Edits at a Helical Interface on an OmpH Family Outer Membrane Protein

Met34 is the most distinctive residue of this site: a long, flexible, greasy side chain on a target helix, with the small Gly30 and Thr33 on one side and the bulkier Tyr37 and Arg38 on the other. It belongs to an OmpH family outer membrane protein from Spirochaetales bacterium, and the sequence used here may be one domain of that protein. Further along, the site continues through Val43, Leu46, Glu47 and Thr50, then crosses to a second helical stretch containing Leu108, Arg112, Ala116 and Leu122.

Target sequence: MRRVVSVFFFLLPFTLLGQQLTTVGIVDIGKVTMAFYRDSQAVRELEEMTKRLQGELDAITAEINQLKERQLEAERAGNKTLSLQLEEQITSKTNYLREYYRIKNAQLQERRNRLAESSSFLSELQQAIAFVAEDQGYSVILKSSDPNLVWWSKQVDITELVIQRLLNAQKRP

The binder is a 63-residue minibinder. In the starting model, its helix 2 lies along the target's Gly30 to Met34 region and reaches Leu122, helix 3 covers Met34 to Leu46 and the area around Arg112, and helix 4 sits over Thr50 and Gln54.

Starting binder sequence: MTKEEKKEKLKEKIQKAVNEGKSEKEIALLTLAYELLDYGQDIAIPVAFFASGDIELYFELKQ

The two are predicted to dock like this:
């Protein structure tokens, strides 16, 4: 009788652990990605550089177009000397625009490459999903964008927990 | 461009990246940018540039 009671007592905790349900969780990867990159200094820096480059290219292009308008006026006026001078200026500035773009794009690519090499978002995302899934007792996590998913309850949606995990990891010293 | 046209352009970029043997990281980030188009185009387009470095695609998507 004493050995039977001891075996039953040790088996009871073991059977409770074996009764875990298989639970499917859902994550909205788009929402997580948006929340992560909304405050990304790297993406903001690259966008600022890209906007500046676009503005500079547009300004040089406008100058070329003004020269082309003047060349057309010179041709209509029969001023062949001015037309040839303007053609040389147009060619020179067009070559300048092409070289300017090449140099600035190379600088932008170098900056992007360094930022991309230091980026760990995909690894951090995978780790955050795994942490939340294990903490909340999920067995598998599916993307909300999965075409085979028709409906899920908010109860199994870990999106906000994953977002908070990622944002807290960014605050660590 | 409409959102649907931007999605088609980004889908073409993803397909080209796969065919050219681009890194799994680049393809994954481009796919995330594609999914982002439904949530915030102002974030999706910079993320696509961050993923690929394709500034000509960035300019096209911004139009």

All structures and outcomes below are computed, not measured: each effect is a model's estimate of the interface, and no experiment has confirmed any of them. Each step changes the current template, meaning the best design so far, and a variant replaces the template only if it is predicted to be better.

The first step is I43V, on binder helix 3. The verdict on I43V is improved predicted binding, and the variant becomes the template. In the starting model, the binder's Ile43 rests against target Met34. Val43 keeps that contact and also meets target Tyr37. The slightly smaller side chain may fit better here, but a difference of one carbon is thin evidence.

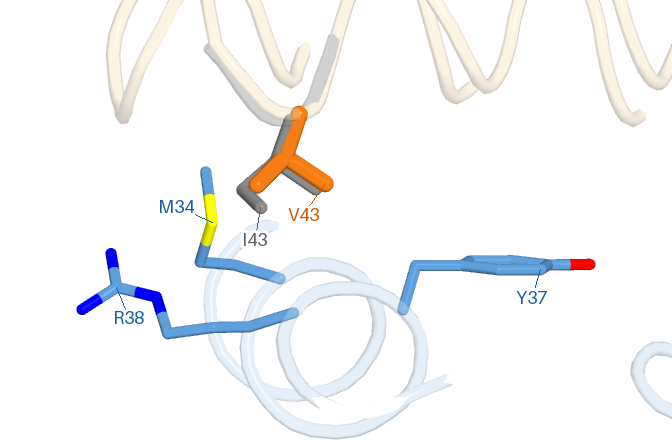
Close-up of I43V with target residues Met34, Tyr37 and Arg38; the old side chain is gray, the new one orange and the target's residues blue. In every panel, a dashed line is a polar contact in that particular model; the text counts only contacts that most of the models share.

The next step is L36A, on binder helix 2. L36A is expected to improve binding by a large margin, and it is carried forward. Leu36 touches target Gly30, Thr33 and Met34; Ala36 keeps the first two and gives up Met34. Elsewhere, the binder's Leu32 gains target Leu125, and its Glu35 gains a hydrogen bond to target Ser145. Gly30 and Thr33 are small, so a small partner probably lets the two surfaces come closer, which would outweigh the lost contact.

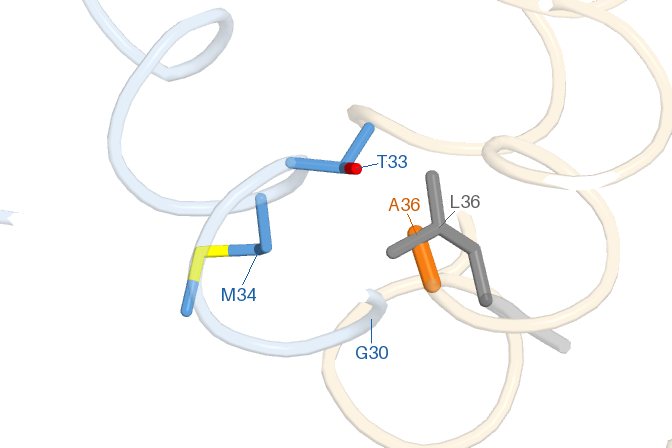
Close-up of L36A with target residues Gly30, Thr33 and Met34.

The third step returns to position 43 with V43L. I'd call V43L a predicted loser for binding the target, so the template keeps Val43. In the template, Val43 touches target Met34, Tyr37 and Arg38, while Leu43 holds only the first two. The binder's Pro46 also loses target Val43, Ile55 loses Tyr101 and Phe59 loses Thr50, against one gain, a hydrogen bond from the backbone of Ala51 to target Arg112. Leucine is as greasy as valine but larger and differently branched, so shape rather than polarity is the likelier cause.

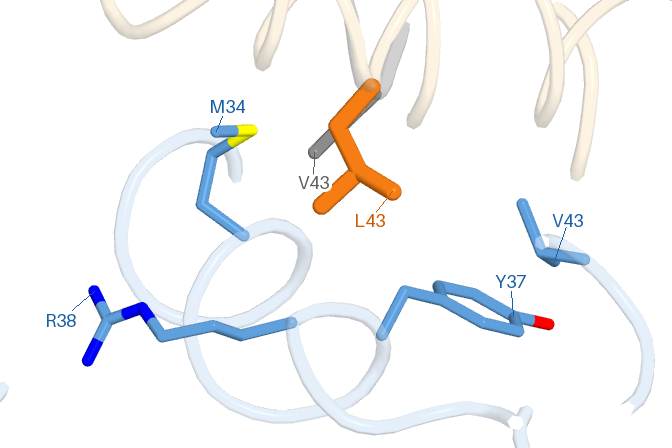
Close-up of V43L with target residues Met34, Tyr37, Arg38 and Val43.

The fourth step makes three edits together: A28E and Y39W on helix 2, and E56K on helix 4. The triple variant shows essentially unchanged predicted binding, and the template stays. Glu28 still lies against target Leu122, as Ala28 does. Trp39 keeps everything Tyr39 has: a hydrogen bond to target Asp28 and contact with Asp28, Gly30, Lys31 and Met34. Glu56 only grazes target Tyr101, and Lys56 has no lasting partner. Around them, the binder's Leu29 trades target Leu122 for Tyr37 and Phe121, and Phe50 gains Tyr37. Tryptophan, like tyrosine, is a large aromatic that can hydrogen bond, which may be why position 39 changes so little. The three effects cannot be separated.

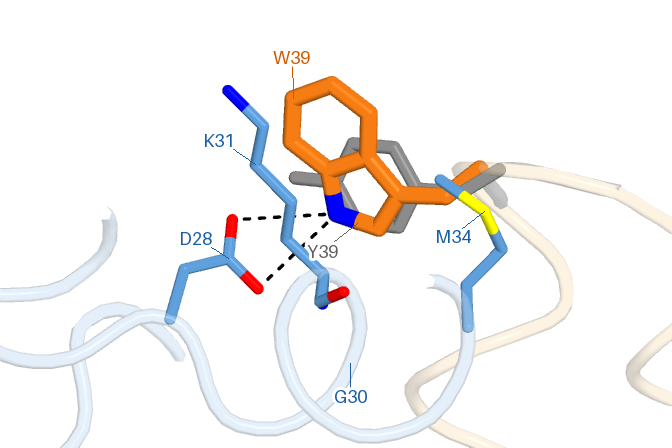
Close-up of Y39W with target residues Asp28, Gly30, Lys31 and Met34.

The fifth step is F50I, on helix 3. The binder bearing F50I is predicted to stick to the target about as well as the template, which is retained. Phe50 spreads over target Leu46, Leu115, Ala116 and Ser119; Ile50 covers only Leu46 and Ala116. The backbone hydrogen bond from position 50 to target Arg112 survives. Binder Phe49 and Ala51 gain backbone hydrogen bonds to the same arginine, and Phe49 also leans on it, while Ala36 loses Gly30, Val43 loses Arg38 and Ile55 loses Thr50. The gains around Arg112 may offset the smaller greasy surface.

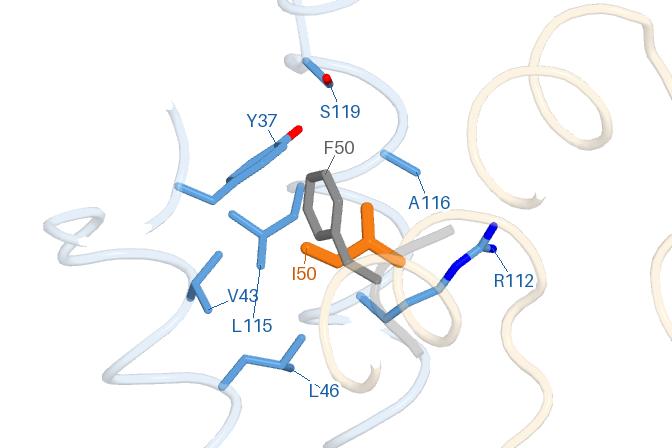
Close-up of F50I with target residues Tyr37, Val43, Leu46, Arg112, Leu115, Ala116 and Ser119.

The sixth step is F59H, on helix 4. With F59H in place, the binder roughly matches the template in the prediction, and the template does not change. Phe59 lies against target Thr50, Gln54 and Leu57, whereas His59 only brushes Thr50 and Gln54. The binder's Lys25 gains a hydrogen bond to the backbone of target Ser119, and Ile55 loses Tyr101. Histidine is smaller and more polar than phenylalanine, so the near-tie suggests that greasy contact at this position contributes little.

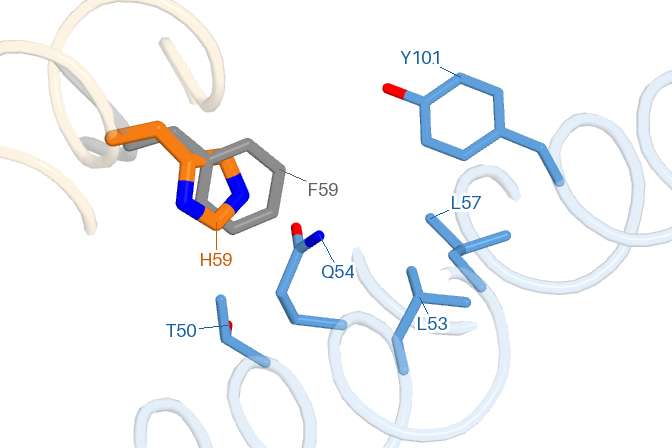
Close-up of F59H with target residues Thr50, Leu53, Gln54, Leu57 and Tyr101.

The seventh step is E35D, on helix 2. The verdict on E35D is reduced predicted binding, and Glu35 stays in the template. Glu35 touches target Ile29 and hydrogen bonds to Ser145. Asp35 loses both and forms a salt bridge with target Lys143 instead. Leu32 swaps Ile29 for Leu122, Phe49 gains Arg112, Phe59 gains Leu53, and contacts from Ala36 to Gly30 and from Val43 to Arg38 disappear. The charge is the same but the side chain is one carbon shorter, so reach is the probable difference.

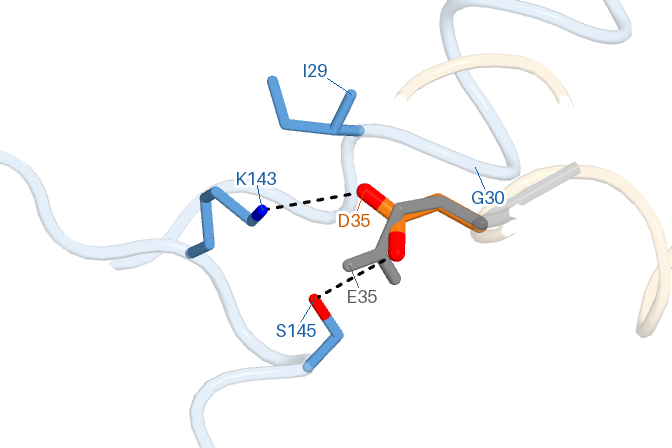
Close-up of E35D with target residues Ile29, Gly30, Lys143 and Ser145.

The eighth step combines G40N, in the loop after helix 2, with V43I and P46I on helix 3. Together, these edits are expected to improve binding, and the triple variant becomes the template. Gly40 has no lasting target contact, and Asn40 adds only a light touch on Met34. Ile43 keeps target Met34 and Arg38 but drops Tyr37. Ile46 keeps Pro46's contacts with target Val43 and Glu47 and adds Leu46. Phe49 also gains Thr50 and Arg112, while Ala36 loses Gly30, Ile55 loses Tyr101, Phe59 loses Thr50, and binder Asp42 now sits near the equally negative target Glu47. The extra greasy contact at position 46 is a plausible contributor, but no single edit can claim the gain.

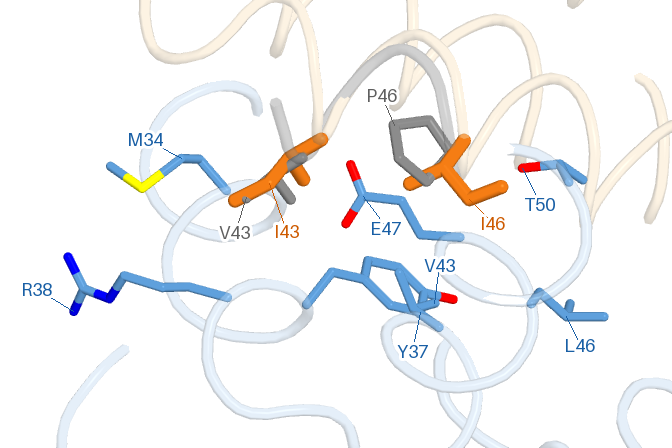
Close-up of V43I and P46I with target residues Met34, Tyr37, Arg38, Val43, Leu46, Glu47 and Thr50.

The ninth step is I43Y, on helix 3. I'd call I43Y a clear predicted loser for binding the target, by a large margin, and Ile43 remains. On contacts alone this is surprising. Tyr43 keeps target Met34 and Arg38, adds Tyr37, and hydrogen bonds to the backbone of Tyr37 and Arg38. Asn40 settles more firmly on Met34, Phe49 gains Leu46, and Asp42 no longer sits near Glu47; the one listed loss is Ile55's contact with Thr50. The contacts do not explain the drop, though tyrosine's much greater bulk may strain the fit.

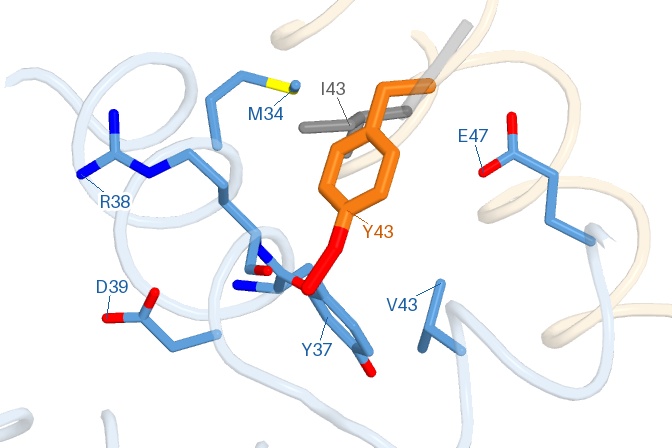
Close-up of I43Y with target residues Met34, Tyr37, Arg38, Asp39, Val43 and Glu47.

The tenth step joins L29F on helix 2, F49R on helix 3 and Y58F on helix 4. The triple variant shows much reduced predicted binding to the target, so the template is unchanged. Leu29 rests on target Leu122; Phe29 loses it and only skims Tyr37 and Ser119. Phe49 contacts target Thr50, Leu108 and Arg112 and makes a backbone hydrogen bond to Arg112. Arg49 keeps Leu108 and hydrogen bonds to Thr50, but has no contact with Arg112. Phe58 stays against Thr50 without Tyr58's hydrogen bond. A positive charge placed near the target's own arginine is a reasonable suspect, but the edits were not tested apart.

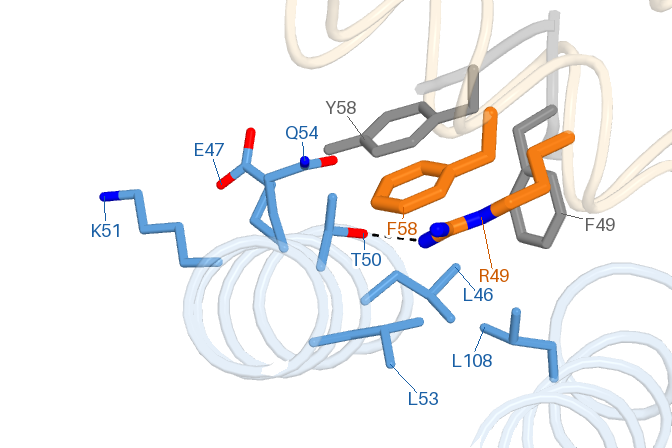
Close-up of F49R and Y58F with target residues Leu46, Glu47, Thr50, Lys51, Leu53, Gln54 and Leu108.

The eleventh step is A28G, on helix 2. The binder bearing A28G is predicted to stick to the target about as well as the template, which stays in place. Ala28 sits against target Leu122, and Gly28, with no side chain, scarcely reaches it. The binder's Leu32 picks up Leu122, and Lys25 gains a hydrogen bond to the backbone of Ser119. A methyl group is a small thing to lose, and Leu32 may cover for it.

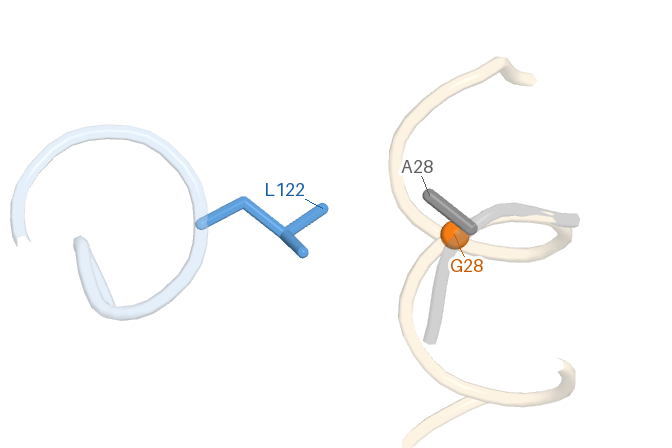
Close-up of A28G with target residue Leu122.

The twelfth step makes E35S and Y39D on helix 2 and F59S on helix 4. With all three in place, the binder underperforms the template by a large predicted margin, and none is kept. Ser35 loses target Ile29 and Ser145 and just grazes Gly30. Asp39 gives up the hydrogen bond to Asp28 and the contact with Gly30, though it holds Lys31 and Met34 and hydrogen bonds to the backbone of Lys31. Ser59 swaps contact with Leu53, Gln54 and Leu57 for a hydrogen bond to Gln54. Asp39 also sits close to target Asp28, and two negative charges should repel, but the blame cannot be divided among the edits.

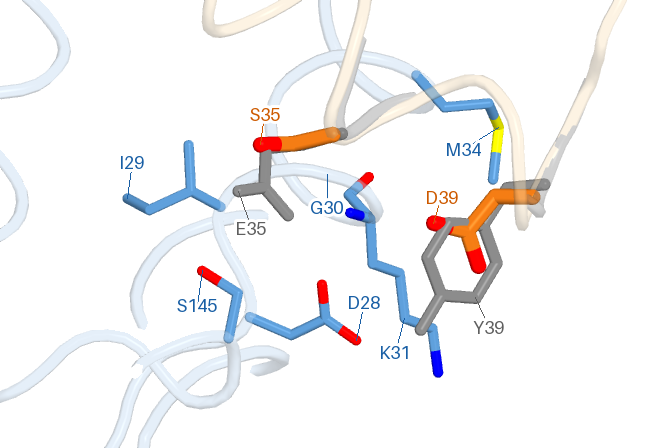
Close-up of Y39D and E35S with target residues Asp28, Ile29, Gly30, Lys31, Met34 and Ser145.

The thirteenth step places I55Q, Y58L and K62Q on helix 4. The verdict on this trio is reduced predicted binding, and the template holds. Ile55 touches target Thr50 and Leu108; Gln55 keeps Leu108, loses Thr50, and gains Asn105 along with hydrogen bonds to Asn105 and Gln109. Leu58 keeps Thr50 but not Tyr58's hydrogen bond to it, and Gln62 makes one to Thr50 where Lys62 only brushes Lys51 and Gln54. Ile43 also loses Met34. Putting a polar side chain beside Leu108 may cost more than its new hydrogen bonds return, though the trio does not isolate that effect.

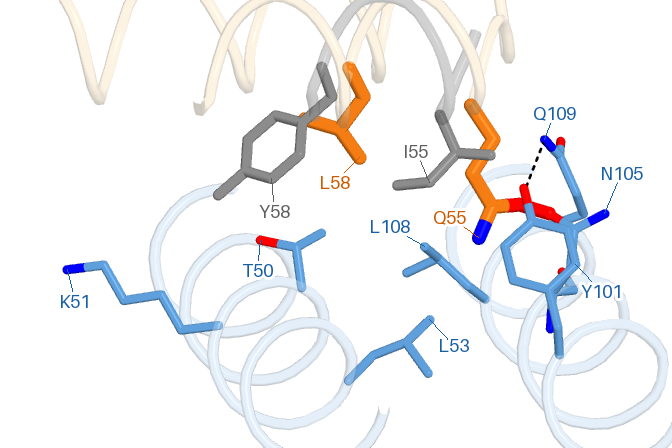
Close-up of I55Q and Y58L with target residues Thr50, Lys51, Leu53, Tyr101, Asn105, Leu108 and Gln109.

The fourteenth step is I46L, on helix 3. I46L is expected to leave binding about as it is, and Ile46 remains in the template. Leu46 keeps target Val43 and Glu47 but drops target Leu46. Asp42 moves away from Glu47, while Ile55 loses Thr50 and Glu56 loses its hydrogen bond to Tyr101. The two side chains are equal in size and greasiness, which fits the near-tie.

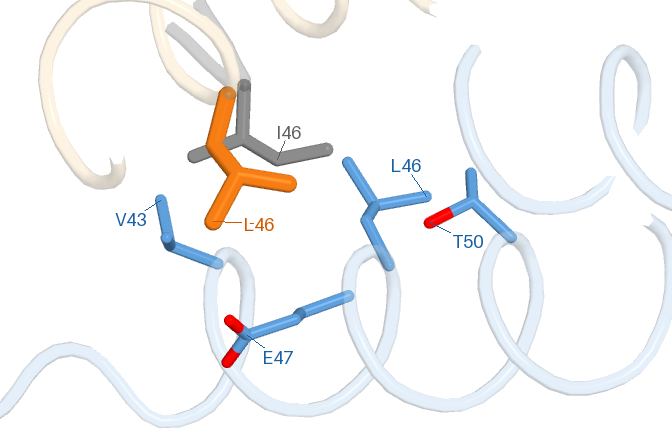
Close-up of I46L with target residues Val43, Leu46, Glu47 and Thr50.

The fifteenth step is Y58T, on helix 4. I'd call Y58T neutral for predicted binding, and the template is kept. Tyr58 both touches and hydrogen bonds to target Thr50; Thr58 is too short to keep either. Ile43 moves from Met34 to Tyr37, Phe49 gains Leu46, Ile55 gains Tyr101, and Lys25 loses a hydrogen bond to the backbone of Ala116. Those new greasy contacts may make up for the loss.

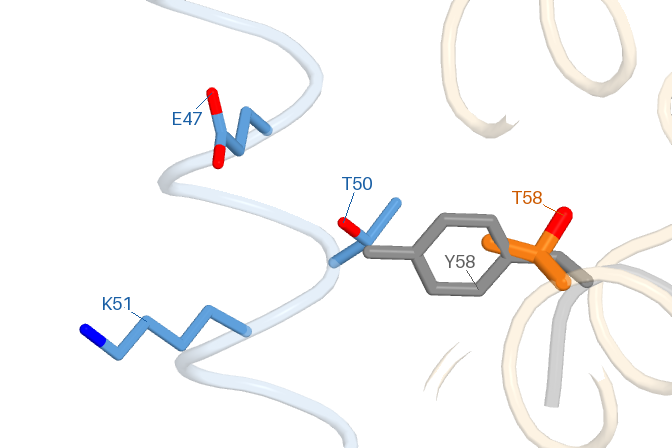
Close-up of Y58T with target residues Glu47, Thr50 and Lys51.

The sixteenth step is F49M, on helix 3. The F49M variant shows reduced predicted binding to the target, and Phe49 stays. Met49 keeps target Thr50 and Leu108 and adds Leu46 and Met49, but loses both its contact with Arg112 and its backbone hydrogen bond to that residue. Ile43 loses Met34, and Lys25 loses Ala116. Methionine is greasy but not aromatic, so it is probably a poorer partner for the positively charged arginine.

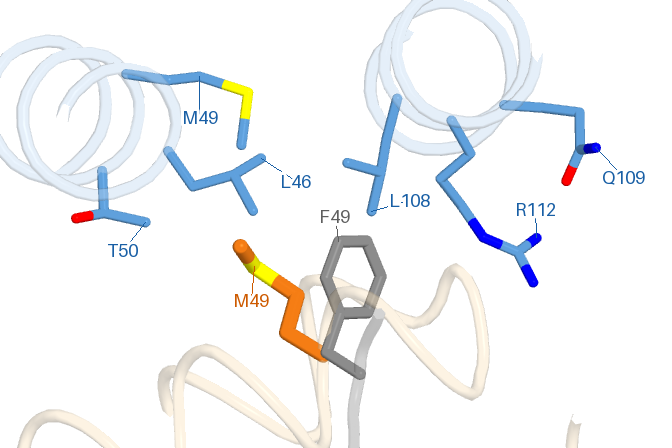
Close-up of F49M with target residues Leu46, Met49, Thr50, Leu108, Gln109 and Arg112.

The best design overall is therefore the template set at the eighth step. It is predicted to bind far better than the starting design and differs from it at three positions: Ala36, Asn40 and Ile46. Position 43 has gone from isoleucine to valine and back.

Final binder sequence: MTKEEKKEKLKEKIQKAVNEGKSEKEIALLTLAYEALDYNQDIAIIVAFFASGDIELYFELKQ

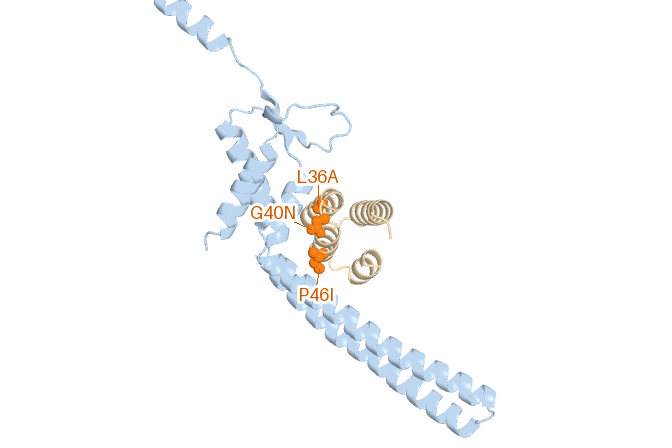
The whole final complex, with the target pale blue, the binder pale orange, and the side chains that differ from the start shown as orange spheres.

Taken together, the predictions favor a binder that fits closely around Met34 and keeps an aromatic side chain by Arg112. Position 36 wants a small side chain against Gly30 and Thr33; alanine in place of leucine gives the largest gain from any single edit. Position 43 wants a compact, branched, greasy residue, valine or isoleucine. Leucine is worse and tyrosine much worse, even with added contacts. Position 49 favors phenylalanine over methionine, and arginine there appears only in a heavily losing trio.

On helix 2, position 35 favors glutamate, whose length matters as well as its charge. Position 39 suits a large aromatic that can hydrogen bond near Asp28: tryptophan appears in a neutral trio, aspartate in a poor one, so a negative charge there is best avoided. Position 46 accepts isoleucine or leucine equally, while the advantage over proline rests on a combined step. Position 55 probably should stay greasy, though glutamine was tried only alongside other edits.

Other positions look forgiving. Glycine at 28, isoleucine at 50, histidine at 59 and threonine at 58 each leave the prediction about level, so those sites may be free to serve other needs, such as solubility. The broader lesson is that counting contacts is not enough: L36A gives up a contact and gains greatly, while I43Y adds several and loses badly.